# Side-chain substitutions in a nanobody designed against a HAD-family hydrolase

The target was a HAD hydrolase family protein from Eubacteriales, possibly a single domain of it: MSAKALFLDLDGTLLNDQKEITPGNRAAIEAALAAGHQVVITTGRPLVSAREQARRLGIPIENTVAAGDAANDLSMLRAAGVGVAMCNGTDEAKAAADAVTCRDNNHDGIAEIIEKYLVHR

The starting nanobody had the sequence: QVQLAESGGGLVQPGGSLRLSCSASGGDTLFFTMGWYRQAPGKQRELVASINLYNPFDTNYADSVKGRFTISRDNVEKRVYLEMNNLKPEDTAVYYCNAGDVKNEYWGQGTQVTVSS

The site comprised a helical face (R26, I29, E30, L33), a strand (Q38 to I41), a second helical patch (Q53, R56, L57) and loops including L10, L15, Q18 to I21, T43, R45 and L47. Residues are numbered sequentially along each chain, without an antibody numbering scheme, and all substitutions were in the binder. Structures and outcomes alike were computed predictions, not measurements.

## 1. T29L, L30A and N55E

In CDR1, T29 grazed the target's R26, and L30 lay against its I21 and R26. In CDR2, N55 rested on target V40. The mutant carrying T29L, L30A and N55E was predicted to bind far worse than the starting design, which remained the running best. No reliable pose emerged. Alanine may have left a hydrophobic gap, or glutamate may have been unwelcome beside valine, but the effects could not be separated.

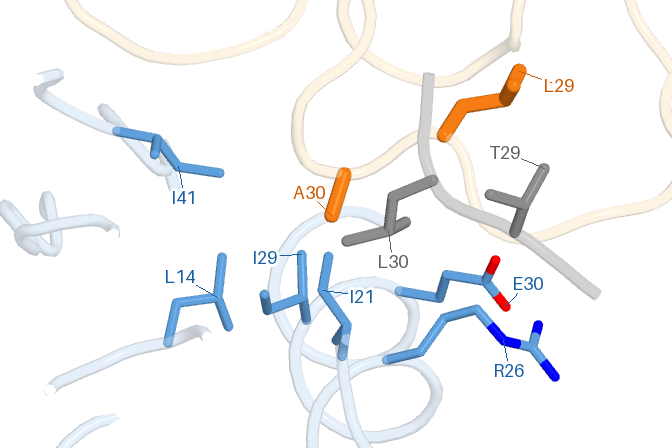
L30A and T29L are laid onto the earlier pose near target I21, R26 and I29, with old side chains gray, new ones orange and target residues blue. Dashes in these pictures mark polar contacts in a single prediction; the text goes by what most predictions agree on, which may be fewer bonds.

## 2. N55L

The single substitution N55L replaced the polar amide resting on target V40 with a hydrophobic side chain of similar size. The modelled interface improved, and this mutant became the running best. The leucine only brushed target V40, L47 and Q53. Elsewhere, binder D28, L30 and V102 gained contacts with target R26, I29 and L15, respectively, while F57 lost target L57. The benefit may therefore have come from a small resettling of the binder more than from the leucine's own packing.

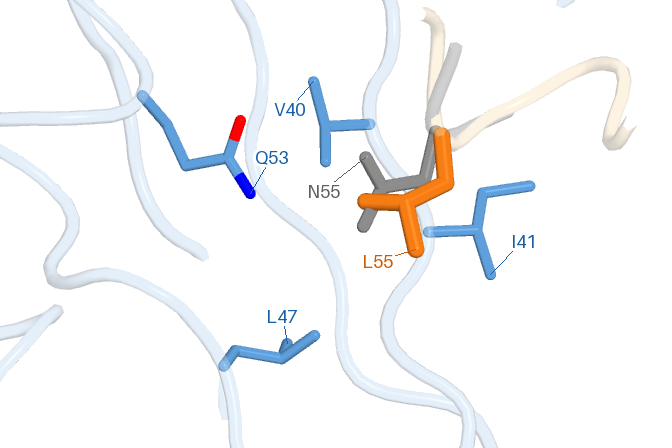
N55L is shown with target V40, I41, L47 and Q53.

## 3. Y54V, V102E and K103Q

Y54 in CDR2 packed against target V39 and I41 and formed a backbone-to-backbone hydrogen bond with I41. In CDR3, V102 touched target L15, while K103 lay along K19, hydrogen-bonded to the Q18 backbone and formed a salt bridge with E20. With Y54V, V102E and K103Q, the mutant ranked far lower and had no dependable pose. Plausible costs were a missing ring, a charge beside leucine and a lost ion pair.

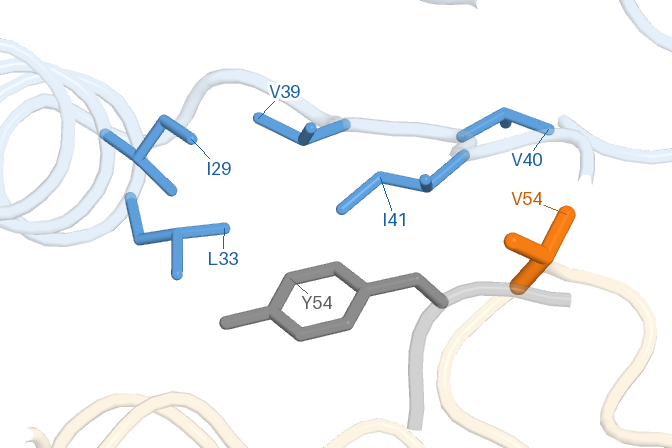
Y54V is laid onto the earlier pose among target I29, L33, V39 and I41.

## 4. F32L, Y54F and L55I

F32 in CDR1 contacted target L10 and I21, Y54 lay on the strand at V39 and I41, and L55 skimmed V40, L47 and Q53. Together, F32L, Y54F and L55I were predicted to bind better, and all were carried forward.

F54 kept the strand contacts and backbone hydrogen bond while also reaching target I29 and L33. L32 and I55 merely grazed I41; binder P56 gained target V40, and D28 stopped packing against R26. Removing the tyrosine hydroxyl may have suited the hydrophobic pocket between helix and strand, although this substitution was not isolated.

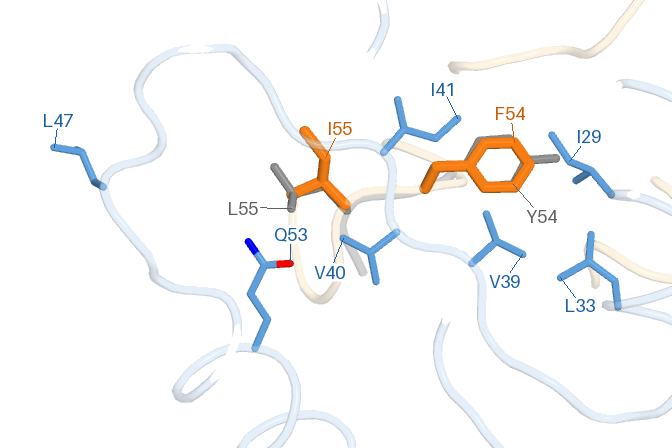
Y54F and L55I are shown with target I29, L33, V39, V40 and I41.

## 5. L30S, P56Y and F57V

L30 now lay against target I21, R26 and I29. In CDR2, P56 touched target V40 and L57, and F57 rested on R56. The combination of L30S, P56Y and F57V was expected to be a much weaker binder than the running best. It could not be placed with confidence. Smaller side chains at 30 and 57 probably offered less packing surface, and removing proline may have loosened the loop.

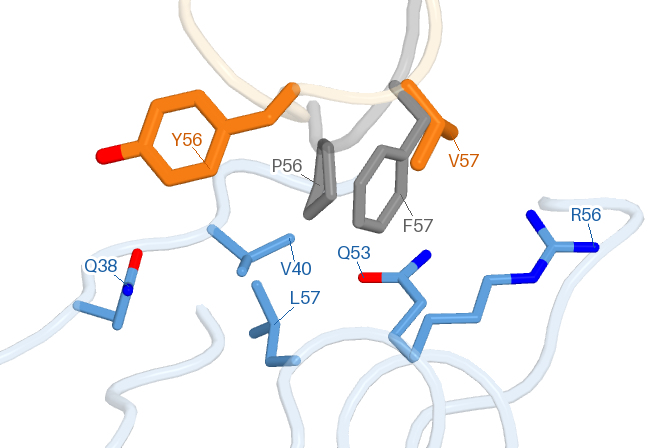
P56Y and F57V are laid onto the earlier pose near target V40, R56 and L57.

## 6. F54W, I55W and F57L

F54 occupied the pocket formed by target I29, L33, V39 and I41, while I55 grazed I41 and F57 leaned on R56. With F54W, I55W and F57L, the modelled interface deteriorated sharply.

W54 retained the pocket contacts and backbone bond, W55 reached target V40, T42, R45 and Q53, and the new leucine still touched R56. However, binder L30 lost target I29, and in the framework V76 lost L33 and K78 lost its salt bridge with E30. The bulky tryptophans may have levered the binder away from the helix.

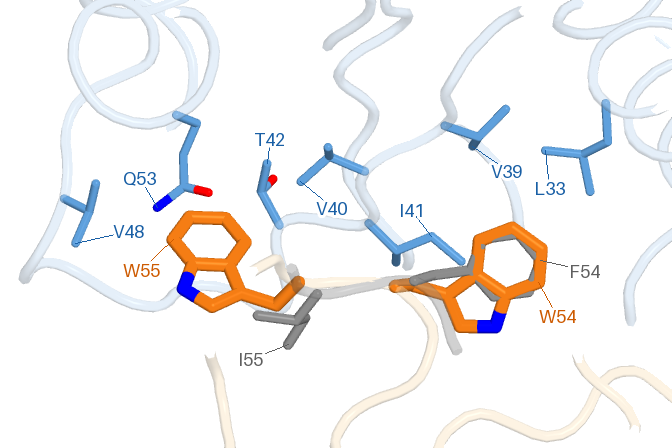
F54W and I55W are shown with target L33, V39, V40, I41, T42 and Q53.

## 7. D28N, T29Q and L32F

Within CDR1, D28 formed a salt bridge with target R26, T29 brushed R26 and E30, and L32 lightly touched I41. The mutant with D28N, T29Q and L32F ranked far below the running best.

N28 exchanged the salt bridge for packing and a backbone hydrogen bond with R26, which Q29 only grazed. F32 contacted target L10, I21 and I41, but binder F54 and V76 both lost L33, and the bridge from K78 to target E30 disappeared. Added local packing apparently did not compensate for a looser hold on the helix.

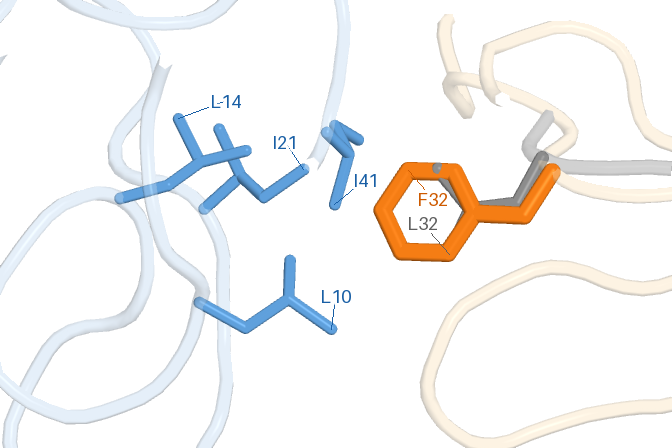
L32F is shown with target L10, L14, I21 and I41.

## 8. L32Q, F54I and V102Y

L32 grazed target I41, F54 sat between helix and strand, and V102 skimmed target L15, K19 and I21. Introducing L32Q, F54I and V102Y was expected to hurt greatly, and no trustworthy pose was obtained. Isoleucine, though hydrophobic, may lack the ring's reach across the pocket. A polar glutamine or bulky tyrosine could also have been responsible.

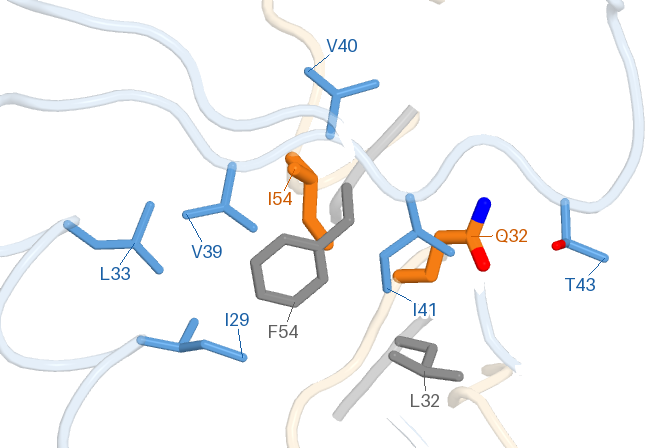
F54I and L32Q are shown with target I29, L33, V39, I41 and T43.

## 9. T33A, L53M and I55N

Neither T33 in CDR1 nor L53 in CDR2 made a persistent target contact, and I55 only brushed target I41. The mutant combining T33A, L53M and I55N was predicted to bind better and became the running best.

A33 and M53 likewise made no steady contact, whereas the restored N55 packed on target V40 and hydrogen-bonded to Q53. Binder N52 gained a hydrogen bond to the I41 backbone, L30 reached target E30, and F57 regained target L57. D28 lost its salt bridge, and P56 its packing. Since replacing asparagine had helped earlier, the preference at 55 seemed to depend on context, with the other substitutions perhaps adjusting the loops indirectly.

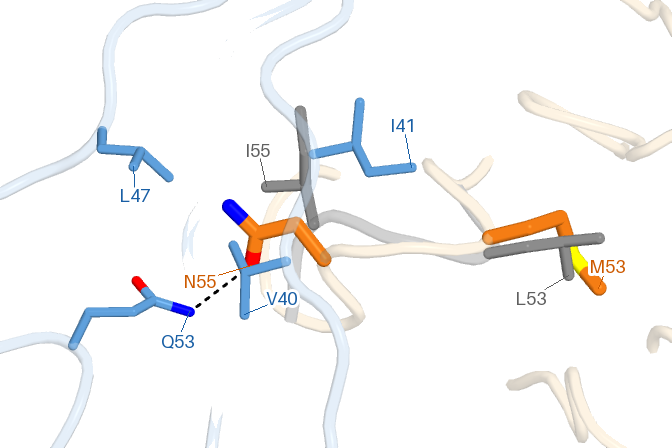
I55N and L53M are shown with target V40, I41, L47 and Q53.

## 10. D28V, F54R and F57I

D28 by now only grazed target R26, F54 remained in its pocket, and F57 covered target R56 and L57. With D28V, F54R and F57I, the mutant was expected to be a far weaker binder and lacked a credible pose. Burying arginine among aliphatic side chains was a likely penalty, though losing the ring at 57 may have contributed.

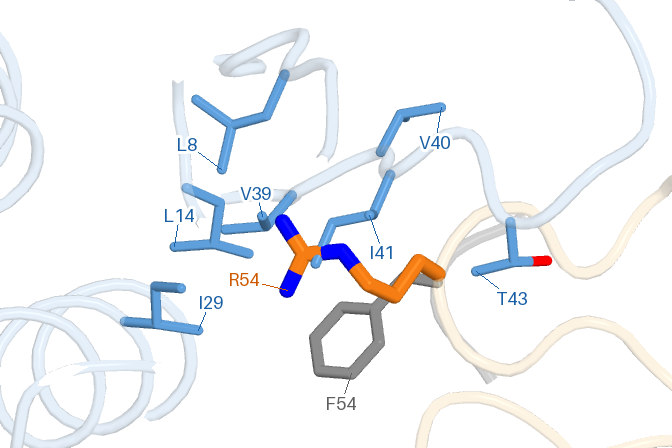
F54R is laid onto the earlier pose among target L14, I29, V39 and I41.

## 11. L30Y, N52H and F57E

L30 nestled against target I21, R26, I29 and E30. N52 in CDR2 hydrogen-bonded to target T43 and the I41 backbone, and F57 lay over R56 and L57. The substitutions L30Y, N52H and F57E together ranked far lower, leaving the pose uncertain. Tyrosine may have crowded the helix, histidine may have missed the amide's hydrogen-bond geometry, and glutamate offered little hydrophobic surface.

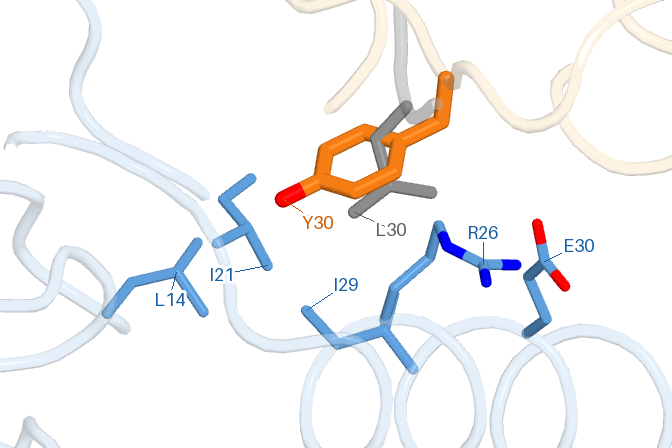
L30Y is laid onto the earlier pose beside target I21, R26, I29 and E30.

## 12. F57G, V102I and K103S

F57 rested on target R56 and L57, V102 on L15 and I21, and K103 packed and paired with E20. The mutant bearing F57G, V102I and K103S was predicted to bind much worse, with no settled pose. Removal of the ring and the positive charge seemed likelier causes than the conservative change at 102.

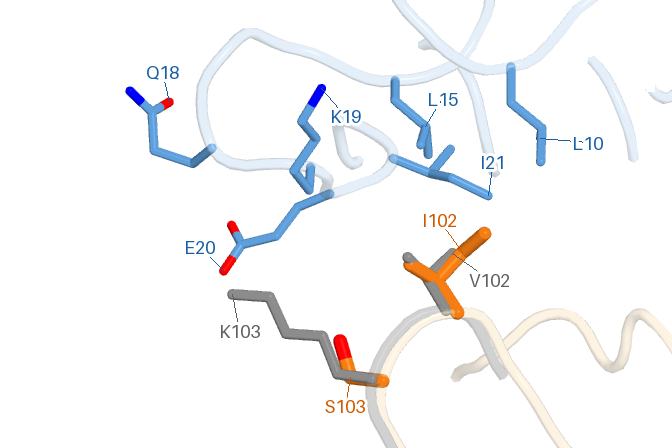
V102I and K103S are shown with target L15, K19, E20 and I21.

## 13. F54E

F54E alone placed a carboxylate where the ring had contacted target I29, L33, V39 and I41, beside the backbone bond to I41. The modelled interface deteriorated severely, and no reliable pose remained. This isolated position 54 as critical, probably because glutamate both removed hydrophobic packing and brought a charge into a nonpolar pocket.

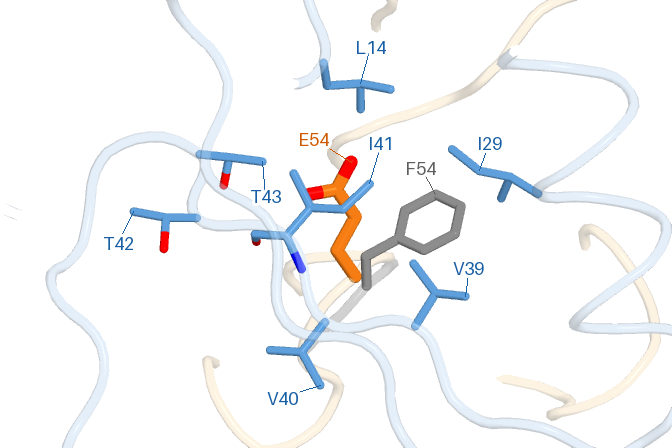
F54E is laid onto the earlier pose among target I29, V39, V40 and I41.

## 14. L30E, F54Y and N55V

L30 lay against target I21, R26, I29 and E30, F54 filled the pocket, and N55 touched V40 and hydrogen-bonded to Q53. Combining L30E, F54Y and N55V was expected to hurt badly, and the binder could not be confidently positioned. Earlier designs had accommodated tyrosine at 54 and aliphatic residues at 55, so suspicion fell mainly, without proof, on the new glutamate near target I29 and E30.

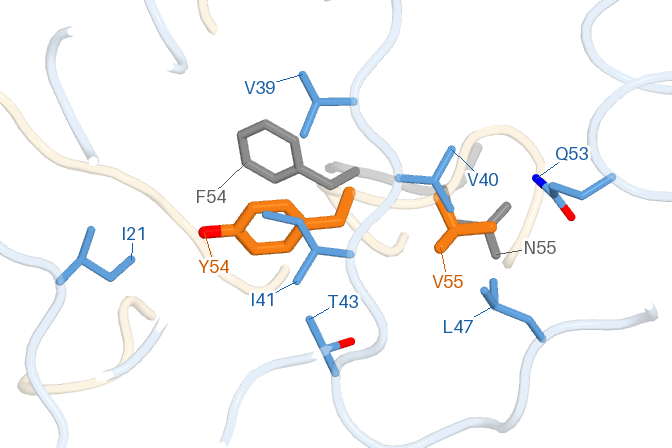
F54Y and N55V are laid onto the earlier pose near target V39, V40, I41 and Q53.

## 15. F57D

F57D alone exchanged the ring lying on target R56 and L57 for a short acidic side chain. This mutant ranked far below the running best. D57 formed a salt bridge with R56, but the packing on both target residues was gone. An ion pair, probably weakened by exposure to water, seemed a poor replacement for a broad aromatic contact.

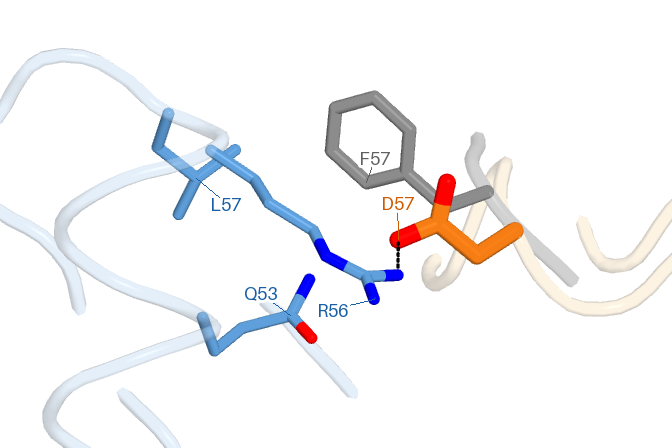
F57D is shown with target Q53, R56 and L57.

## 16. K103L

K103L alone replaced the lysine that packed against target E20 and formed a salt bridge with it. The mutant was predicted to bind far worse. L103 only skimmed target K19 and E20, and binder N52 lost its hydrogen bond to the I41 backbone. Lysine's charge and reach probably secured CDR3 and helped steady the wider interface.

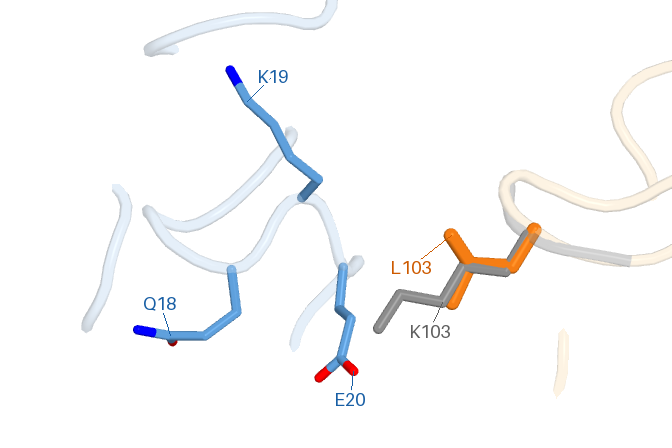
K103L is shown with target Q18, K19 and E20.

## The resulting design and the target's preferences

Mutant 9 was the overall best, ranking far higher than the start and having a confidently predicted interface. It retained F32L, T33A, L53M and Y54F, with position 55 returned to asparagine.

Its sequence was: QVQLAESGGGLVQPGGSLRLSCSASGGDTLFLAMGWYRQAPGKQRELVASINMFNPFDTNYADSVKGRFTISRDNVEKRVYLEMNNLKPEDTAVYYCNAGDVKNEYWGQGTQVTVSS

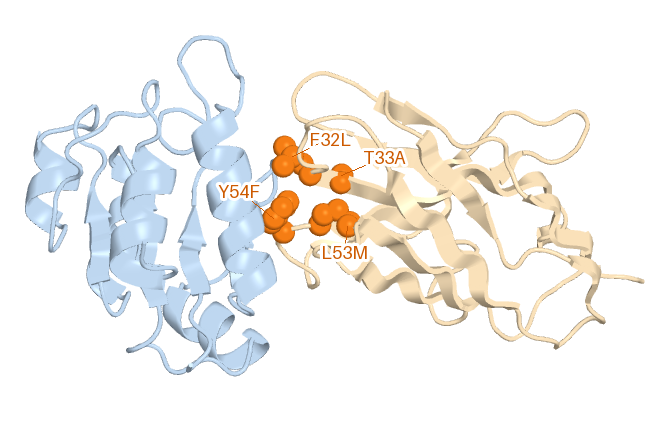
The whole final complex is shown with the target pale blue, the binder pale orange and side chains differing from the start as orange spheres.

The predictions favored phenylalanine at binder position 54, filling the pocket of target I29, L33, V39 and I41 while its backbone bonded to the strand. They also favored an aromatic ring at 57 over target R56 and L57, and lysine at 103 opposite E20. Single substitutions supported the importance of these positions.

Less direct evidence favored medium-sized aliphatic side chains at 30, 32 and 102, against the helix and the loops around target L10, L15 and I21. Asparagines at 52 and 55 supplied hydrogen bonds, although 55 also accepted leucine or isoleucine. In the final model, binder D58 and T59 engaged target R45, while framework N75, V76 and K78 held the helix at L33 and E30.

The changes to avoid, on these predictions, were charge at 54, an acid in place of the ring at 57, loss of the lysine at 103, and added bulk that gained local contacts while loosening the hold on the helix.